Substitutions in an antibody Fv modelled against an S1 RNA-binding domain

Target, an S1 RNA-binding domain-containing protein from Bacillota: MSIEVGNKLKGKVTGIKKFGAFVELPEGKSGLVHISEVADNYVEKVEDHLSVGDEVEVKVLSIADDGKISLSIKKAKDRPR

Starting Fv, heavy and light chains: VH: EVQLVESGGGLVQPGGSLRLSCAASGFTISKTPMSWVRQAPGKGLEWVSVIPDESKTYYADSVKGRFTISRHNSKNTLYLQMNSLRAEDTAVYYCARLEATETVWGQGTTVTVSS VL: DIVMTQSPSFLSASVGDRVTITCRASQGDDDYDVAWYQQKPGKAPKLLIYAVSYLGSGVPSRFSGSGSGTEFTLTISSLQPEDFATYYCQQGFGYGPMTFGQGTKLEIK

Folding the sequences together gives this model.
């Protein structure tokens, strides 16, 4: 599946920072889930919610010209009817 | 849809007090950090305060001890209590939800501190 | 107690130009969450870049960010008429103490 804005993909957490989590995507690509995009509720620390090695579903929010990929765990979840 | 509406600005003398309100609709205010940012006439943006959750609040040094951020979750409303106002507090005050993909800002409410 | 200093304060450029705006932090840190905003007259700011180099949703790909340590840049690869605005960098993004740069006004020739 191509990595395109709006697509939902499965990825694997490869790094945790104060400001978010790095996620490995298909085809060796990588993106960032910012701390504000980790969960629907306030997240104080990324490491309380994610660990390196976790498999997560992410939504692609944007792709910069240099290949940096913005991701969201929060926005990848189905909405209630 | 998602909307923030500030109110409570006005003209006040130095040393006076005001309370700003920010009514939120389209999202639940208690689920996210909420911020106040101000902009003096003809000047740049200045962060004022953020409330990540009720047990933690942060303030810019220029307002610490004088301003208090709070929110009333059942009313879905953010507040900024401003005491001991000074001329340099004159600005448009914005409330904001700062998220990675969609920042939400109100229209701003104007505070003028002048004798 | 971080100060963010932008340069230049004012910039004039032509449509199609590559434009770079710089923001310098008073202290170095590998974990800075640097954001860039665009503000047009009479409007609230719009997020362009977060986490130094990650593009906000719906932001044109001609905008990019880079930097580390104490120096951070916003680049517009091919300036468009709608890019006339004032640009701000910000250290800290919505979750704790924050600091804005003083702004850079970009004028189109």
């Amino acid at each position: 599946m191509s990595i395109e804005v709006g697509n939902k993909l499965k990825g694997k957490v490869t790094g945790i920072k104060k400001f978010g989590a790095f996620v490995e995507l298909p085809e060796g690509k990588s993106g960032l889930v910012h701390i504000s995009e980790v969960a629907d509720n306030y997240v104080e620390k990324v490491e309380d919610h994610l660990s390196v090695g976790d498999e997560v579903e992410v939504k692609v929010l944007s792709i910069a010209d240099d290949g940096k990929i913005s991701l969201s765990i929060k926005k990848a979840k189905d909405r209630p009817r | 849809e998602v909307q923030l509406v500030e109110s409570g600005g006005g003209l006040v003398q130095p040393g006076g007090s005001l309370r700003l309100s920010c009514a939120a609709s389209g999202f639940t205010i208690s689920k996210t950090p909420m911020s106040w940012v101000r902009q003096a006439p003809g000047k740049g943006l200045e962060w004022v305060s953020v409330i990540p959750d009720e047990s933690k609040t942060y303030y810019a040094d220029s307002v610490k001890g004088r301003f208090t951020i709070s929110r009333h979750n059942s009313k879905n409303t953010l507040y900024l209590q401003m005491n001991s106002l000074r001329a340099e507090d004159t600005a448009v005050y914005y409330c904001a939800r700062l998220e990675a993909t969609e920042t939400v800002w109100g229209q701003g409410t104007t505070v003028t501190v002048s004798s | 107690d971080i100060v963010m200093t932008q340069s230049p304060s004012f910039l004039s450029a032509s449509v199609g130009d590559r434009v770079t705006i710089t923001c310098r932090a008073s202290q170095g840190d590998d974990d800075y969450d640097v954001a860039w905003y665009q503000q047009k007259p009479g409007k609230a700011p719009k997020l362009l870049i977060y986490a130094v180099s990650y593009l906000g949703s719906g932001v044109p790909s001609r905008f990019s960010g880079s930097g580390s340590g104490t120096e951070f840049t916003l680049t517009i690869s091919s300036l468009q008429p709608e890019d006339f605005a004032t640009y701000y960098c910000q250290q800290g993004f919505g979750y704790g103490p924050m600091t804005f740069g003083q702004g850079t006004k970009l004028e189109i020739k």

The site spans a strand surface that includes target L32, H34, K68 and S70, loops bearing F19 and Y42, and the helical K74 and K75. Numbering is sequential along each chain. All structures and binding outcomes here are computed predictions, not laboratory measurements. Each candidate is built on, and compared with, the best design so far, called the working design.

The first candidate carries light Y95Q in CDR-L3, where the tyrosine lies against target I35, S36 and Y42. It is a better predicted binder and becomes the working design. The glutamine contacts target Y42 and E44 and hydrogen-bonds to Y42 and the V43 backbone. A slimmer, polar side chain probably suits this loop, although heavy E99 gives up a salt bridge to target K74.

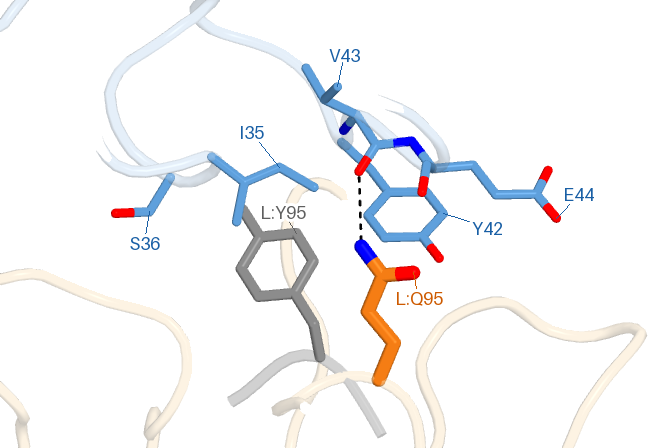
Light Y95Q near target I35, S36, Y42, V43 and E44, with the old side chain gray, the new one orange and target residues blue. Throughout, dashed lines are the polar contacts of just the one model drawn; the description keeps to bonds found in a majority of the models.

Heavy K56L replaces a CDR-H2 lysine that forms a salt bridge with target E44. The result is a poorer predicted binder. Leucine rests against target Y42 instead, which in this pose apparently does not repay the lost charge pair.

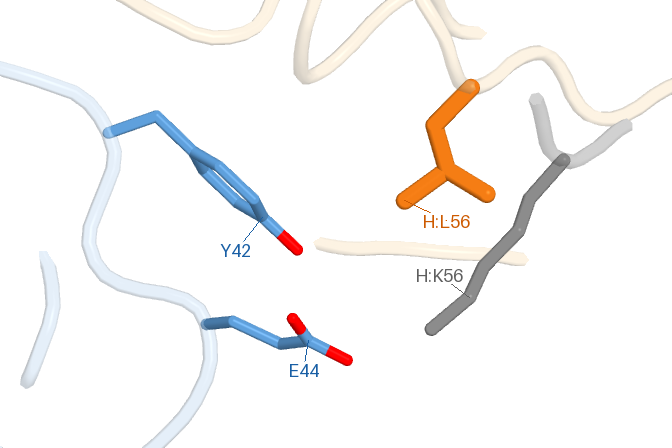
Heavy K56L with target Y42 and E44.

Heavy K31Q alters a CDR-H1 residue whose backbone hydrogen-bonds to that of target Y42. Predicted binding is essentially unchanged, and the lysine stays. Glutamine makes the same bond, as expected of a contact that does not use the side chain.

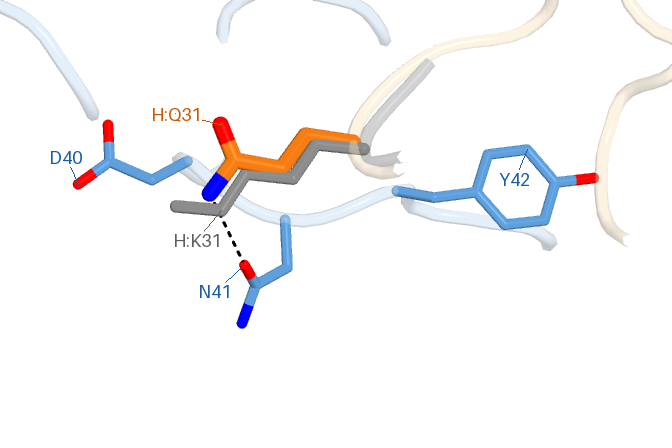
Heavy K31Q with target D40, N41 and Y42.

Light Y50L, S53T and Y54R are tried together. Framework Y50 lies against target H34 and hydrogen-bonds to S70. In CDR-L2, S53 grazes target K68, while Y54 covers L32, K68 and I69. This candidate is a much poorer predicted binder. The pose shifts, and light L50 keeps the H34 contact without the S70 bond. Light T53 remains peripheral, and R54 contacts target L32 and K68 and bonds to the I69 backbone. The missing hydroxyl or a positive charge beside target K68 could be responsible, but the effects cannot be separated.

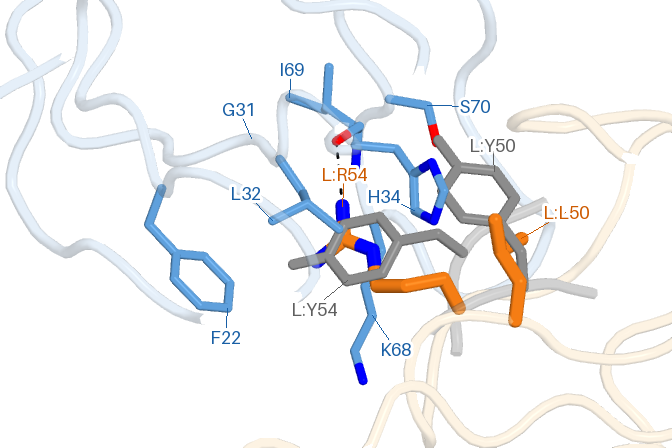
Light Y54R and Y50L with target F22, G31, L32, H34, K68, I69 and S70.

In CDR-H3, heavy E99P replaces a glutamate that touches target I35. The proline variant is a poorer predicted binder. It only brushes target H34 and S36, and heavy T101 loses contact with H34. The rigid ring may hold this part of the loop less favorably.

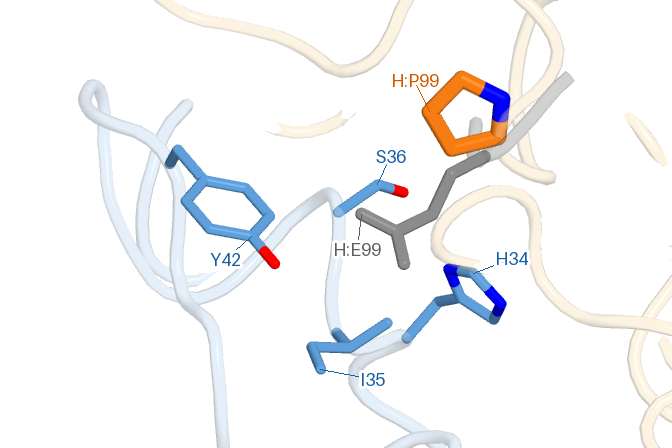
Heavy E99P with target H34, I35, S36 and Y42.

Another candidate combines heavy K31S with light Y54F and Q95R. Heavy K31 makes the backbone bond to target Y42, light Y54 covers target L32, K68 and I69, and light Q95 bonds to target Y42 and V43. Together they give a poorer predicted binder. Heavy S31 and light F54 preserve the old contacts. Light R95 keeps the hydrogen bonds but trades target E44 for I35, while light F93 leaves target K18 and F19 for H34. The longer arginine may disturb CDR-L3, though this candidate does not isolate it.

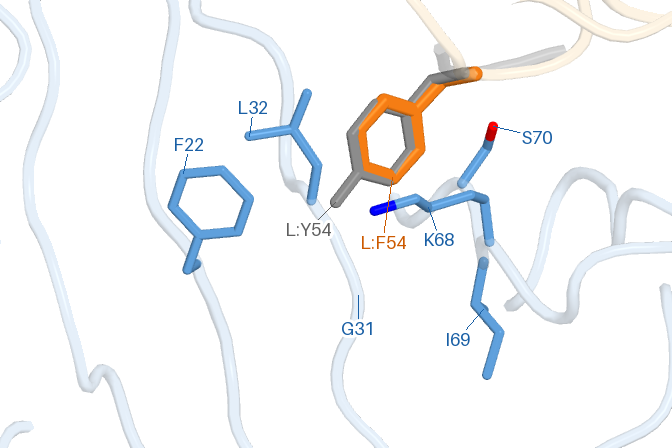
Light Y54F with target F22, G31, L32, K68, I69 and S70.

Heavy K31D, E54D and Y58F also come as a group. K31 has its backbone bond to target Y42, whereas E54 and Y58 in CDR-H2 make no lasting target contact. The combination is a better predicted binder, and all three substitutions enter the working design. In a shifted pose, heavy D31 just reaches target K74, D54 remains out of contact and F58 meets target Y42. Heavy D53 now touches target N41 and bonds to the Y42 backbone, and heavy K56 exchanges its E44 salt bridge for contact with Y42. This regrouping around the target tyrosine plausibly explains the gain, which cannot be assigned to any one substitution.

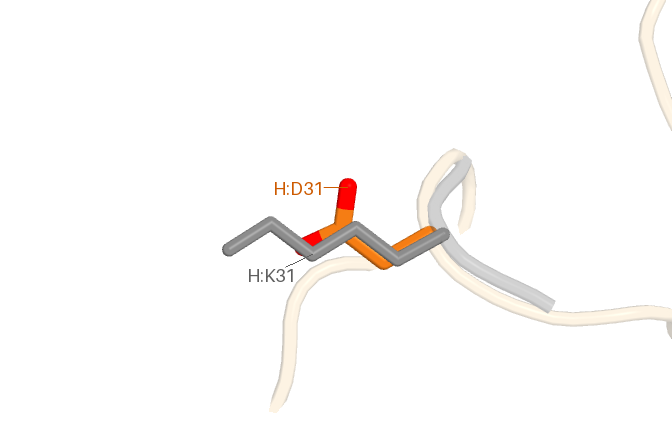
Heavy K31D, with the old binder laid onto the new pose and no target residue near enough to draw.

Light G96A adds a methyl group at a CDR-L3 position with no persistent target contact. This makes a poorer predicted binder. Alanine does not reach the target either, yet heavy D53 and K56 lose their hold on target N41 and Y42. The effect seems indirect, perhaps because the loop needs a backbone conformation that glycine adopts more easily.

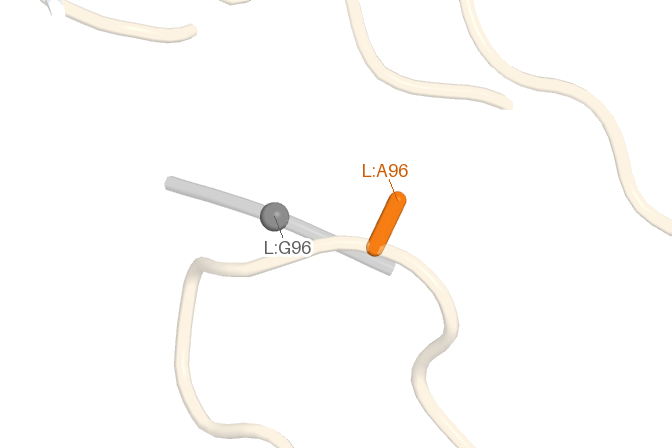
Light G96A, with no target residue near enough to draw.

Heavy I29F and K56S are combined with light Y54W. Heavy I29 has no regular contact, heavy K56 leans on target Y42, and light Y54 now covers target F22, L32 and K68. The candidate is a comparable predicted binder and is not adopted. Heavy F29 stays off the target, heavy S56 still touches Y42, and light W54 retains the tyrosine's contacts while adding a bond to the target I69 backbone. Lysine thus seems dispensable at heavy 56 once its salt bridge is gone, although opposing effects could be cancelling.

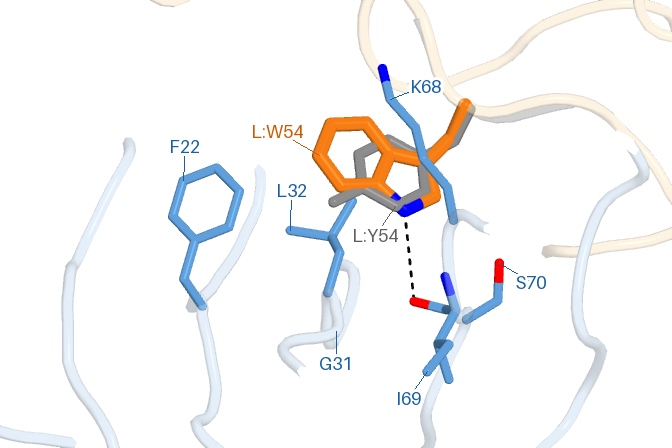
Light Y54W with target F22, G31, L32, K68, I69 and S70.

Light Q95R is then tried alone, replacing a glutamine that touches target S36 and Y42 and bonds to the V43 backbone. It yields a poorer predicted binder. Arginine contacts target I35 and Y42 and bonds to the backbones of V43 and E44. Heavy K56 regains its E44 salt bridge, but the contacts of heavy D53 and K56 with target N41 and Y42 disappear. Since both tyrosine and arginine trail glutamine, the position probably prefers a modestly sized polar group.

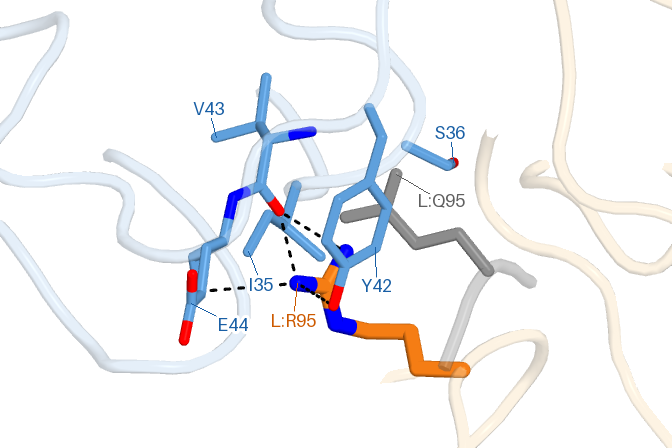
Light Q95R with target I35, S36, Y42, V43 and E44.

Heavy A100P changes a CDR-H3 alanine that only skims target H34, E37 and L61. A better predicted binder results, and the proline is carried forward. Its ring sits firmly against target H34 and E37, probably filling space that alanine leaves open, and may also steady the loop. Proline is therefore favored here even though it is disfavored one residue earlier.

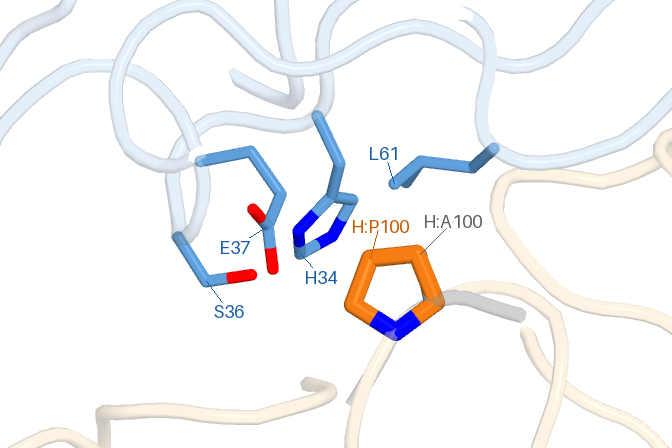
Heavy A100P with target H34, S36, E37 and L61.

Light Y50G removes the side chain that meets target H34 and hydrogen-bonds to S70. The design becomes a far poorer predicted binder. Glycine makes no stable contact, and light L55 and S61 also let go of the target loop from A64 to D66. This single substitution suggests that the framework tyrosine both grips the strand surface and positions its light-chain neighbors.

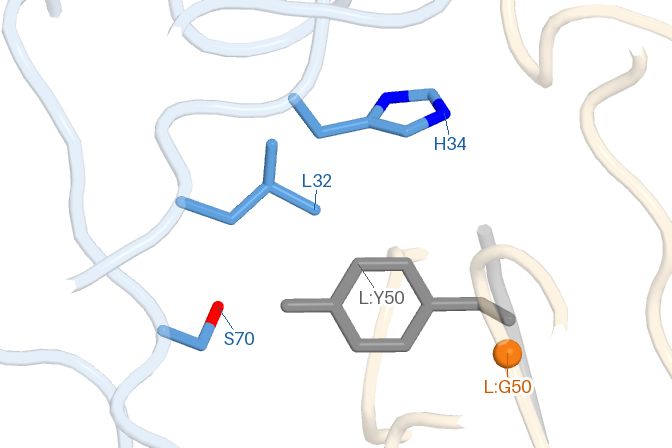
Light Y50G with target L32, H34 and S70.

Heavy D53N accompanies light Y50D and S53N. Heavy D53 contacts target N41 and the Y42 backbone, light Y50 engages target H34 and S70, and light S53 lies at the edge of target D66 and K68. This too is a much poorer predicted binder. Heavy N53 only grazes target D40, N41 and Y42, light D50 has no sustained contact, and light N53 settles against target K68. Loss of the tyrosine could suffice, given the glycine result, but the loosened heavy-chain contact may contribute.

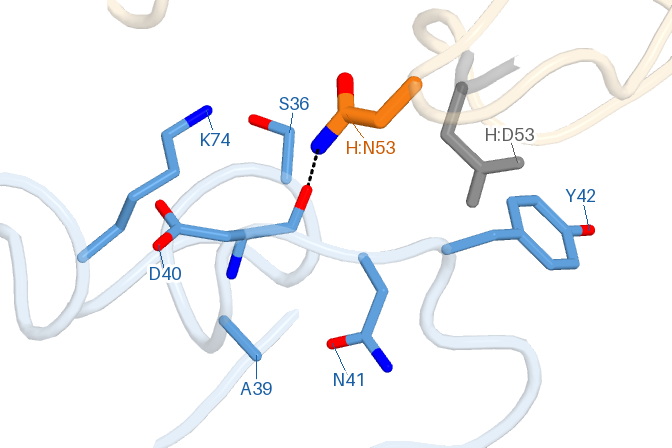
Heavy D53N with target S36, A39, D40, N41, Y42 and K74.

Light S53E replaces the serine in faint contact with target D66 and K68. It is neither a better nor a poorer predicted binder, so serine is retained. The glutamate forms a salt bridge with target K68, but a charge pair at the rim may gain little over interacting with water.

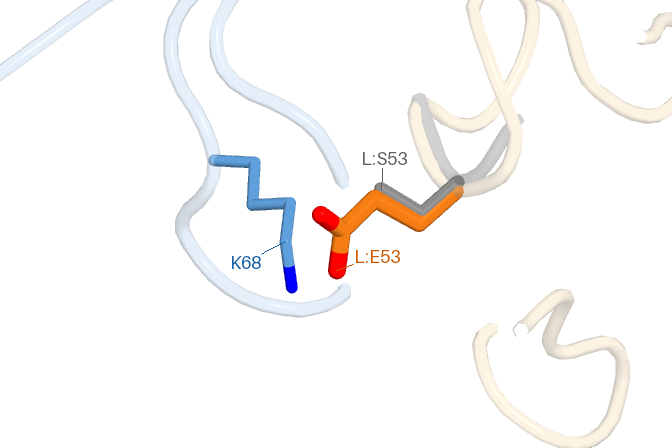
Light S53E with target K68.

Heavy D31E lengthens an aspartate that now makes a backbone hydrogen bond to target K74. Predicted binding stays about level, and the working design is unaltered. Glutamate keeps that bond, so the added length appears to make no difference.

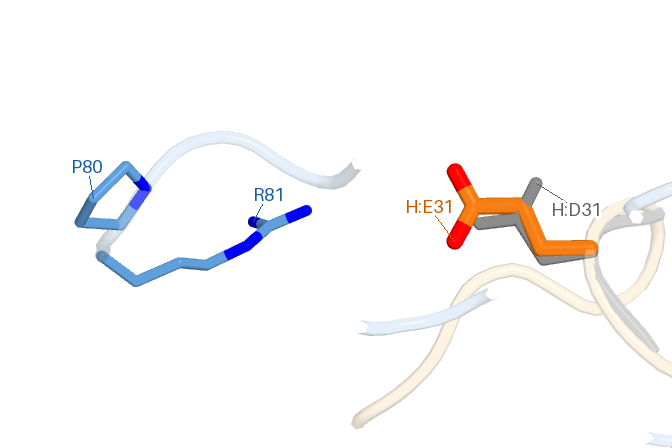
Heavy D31E with target P80 and R81.

The best design overall carries heavy K31D, E54D, Y58F and A100P with light Y95Q. It is a far better predicted binder than the starting Fv, and its interface is modelled with confidence.

Final Fv: VH: EVQLVESGGGLVQPGGSLRLSCAASGFTISDTPMSWVRQAPGKGLEWVSVIPDDSKTFYADSVKGRFTISRHNSKNTLYLQMNSLRAEDTAVYYCARLEPTETVWGQGTTVTVSS VL: DIVMTQSPSFLSASVGDRVTITCRASQGDDDYDVAWYQQKPGKAPKLLIYAVSYLGSGVPSRFSGSGSGTEFTLTISSLQPEDFATYYCQQGFGQGPMTFGQGTKLEIK

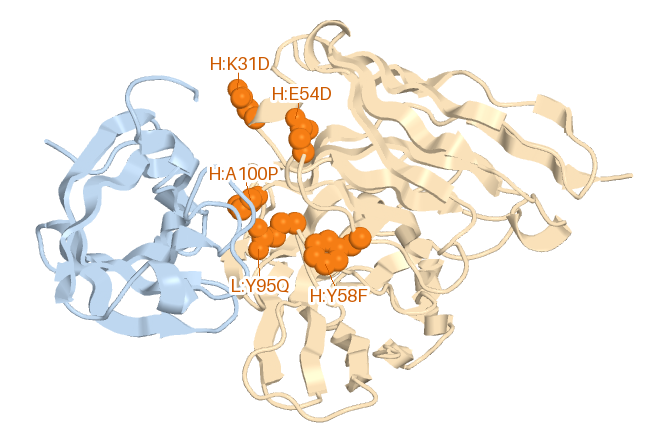
The final complex, with the target pale blue, the binder pale orange and side chains that differ from the start as orange spheres.

The predictions favor a binder that holds both the strand surface around target H34 and the loop around target Y42. At the former, they favor tyrosine at light 50, with its ring on H34 and a hydrogen bond to S70, and proline at heavy 100 against H34 and E37. Light D33 and F93 also meet H34, though neither is varied. An aromatic residue at light 54 covers target L32 and K68, with tryptophan apparently tolerated. Around target Y42, the favored arrangement combines heavy P52, K56 and F58, a hydrogen bond from heavy D53 to the Y42 backbone, and a compact polar glutamine at light 95 that reaches the V43 backbone.

The predictions argue against giving up light Y50 or G96, against tyrosine or arginine at light 95, and against proline at heavy 99. Leucine at heavy 56 is unfavorable in the pose where lysine pairs with target E44. Conservative changes at heavy 31 and an added salt bridge to target K68 bring no predicted benefit.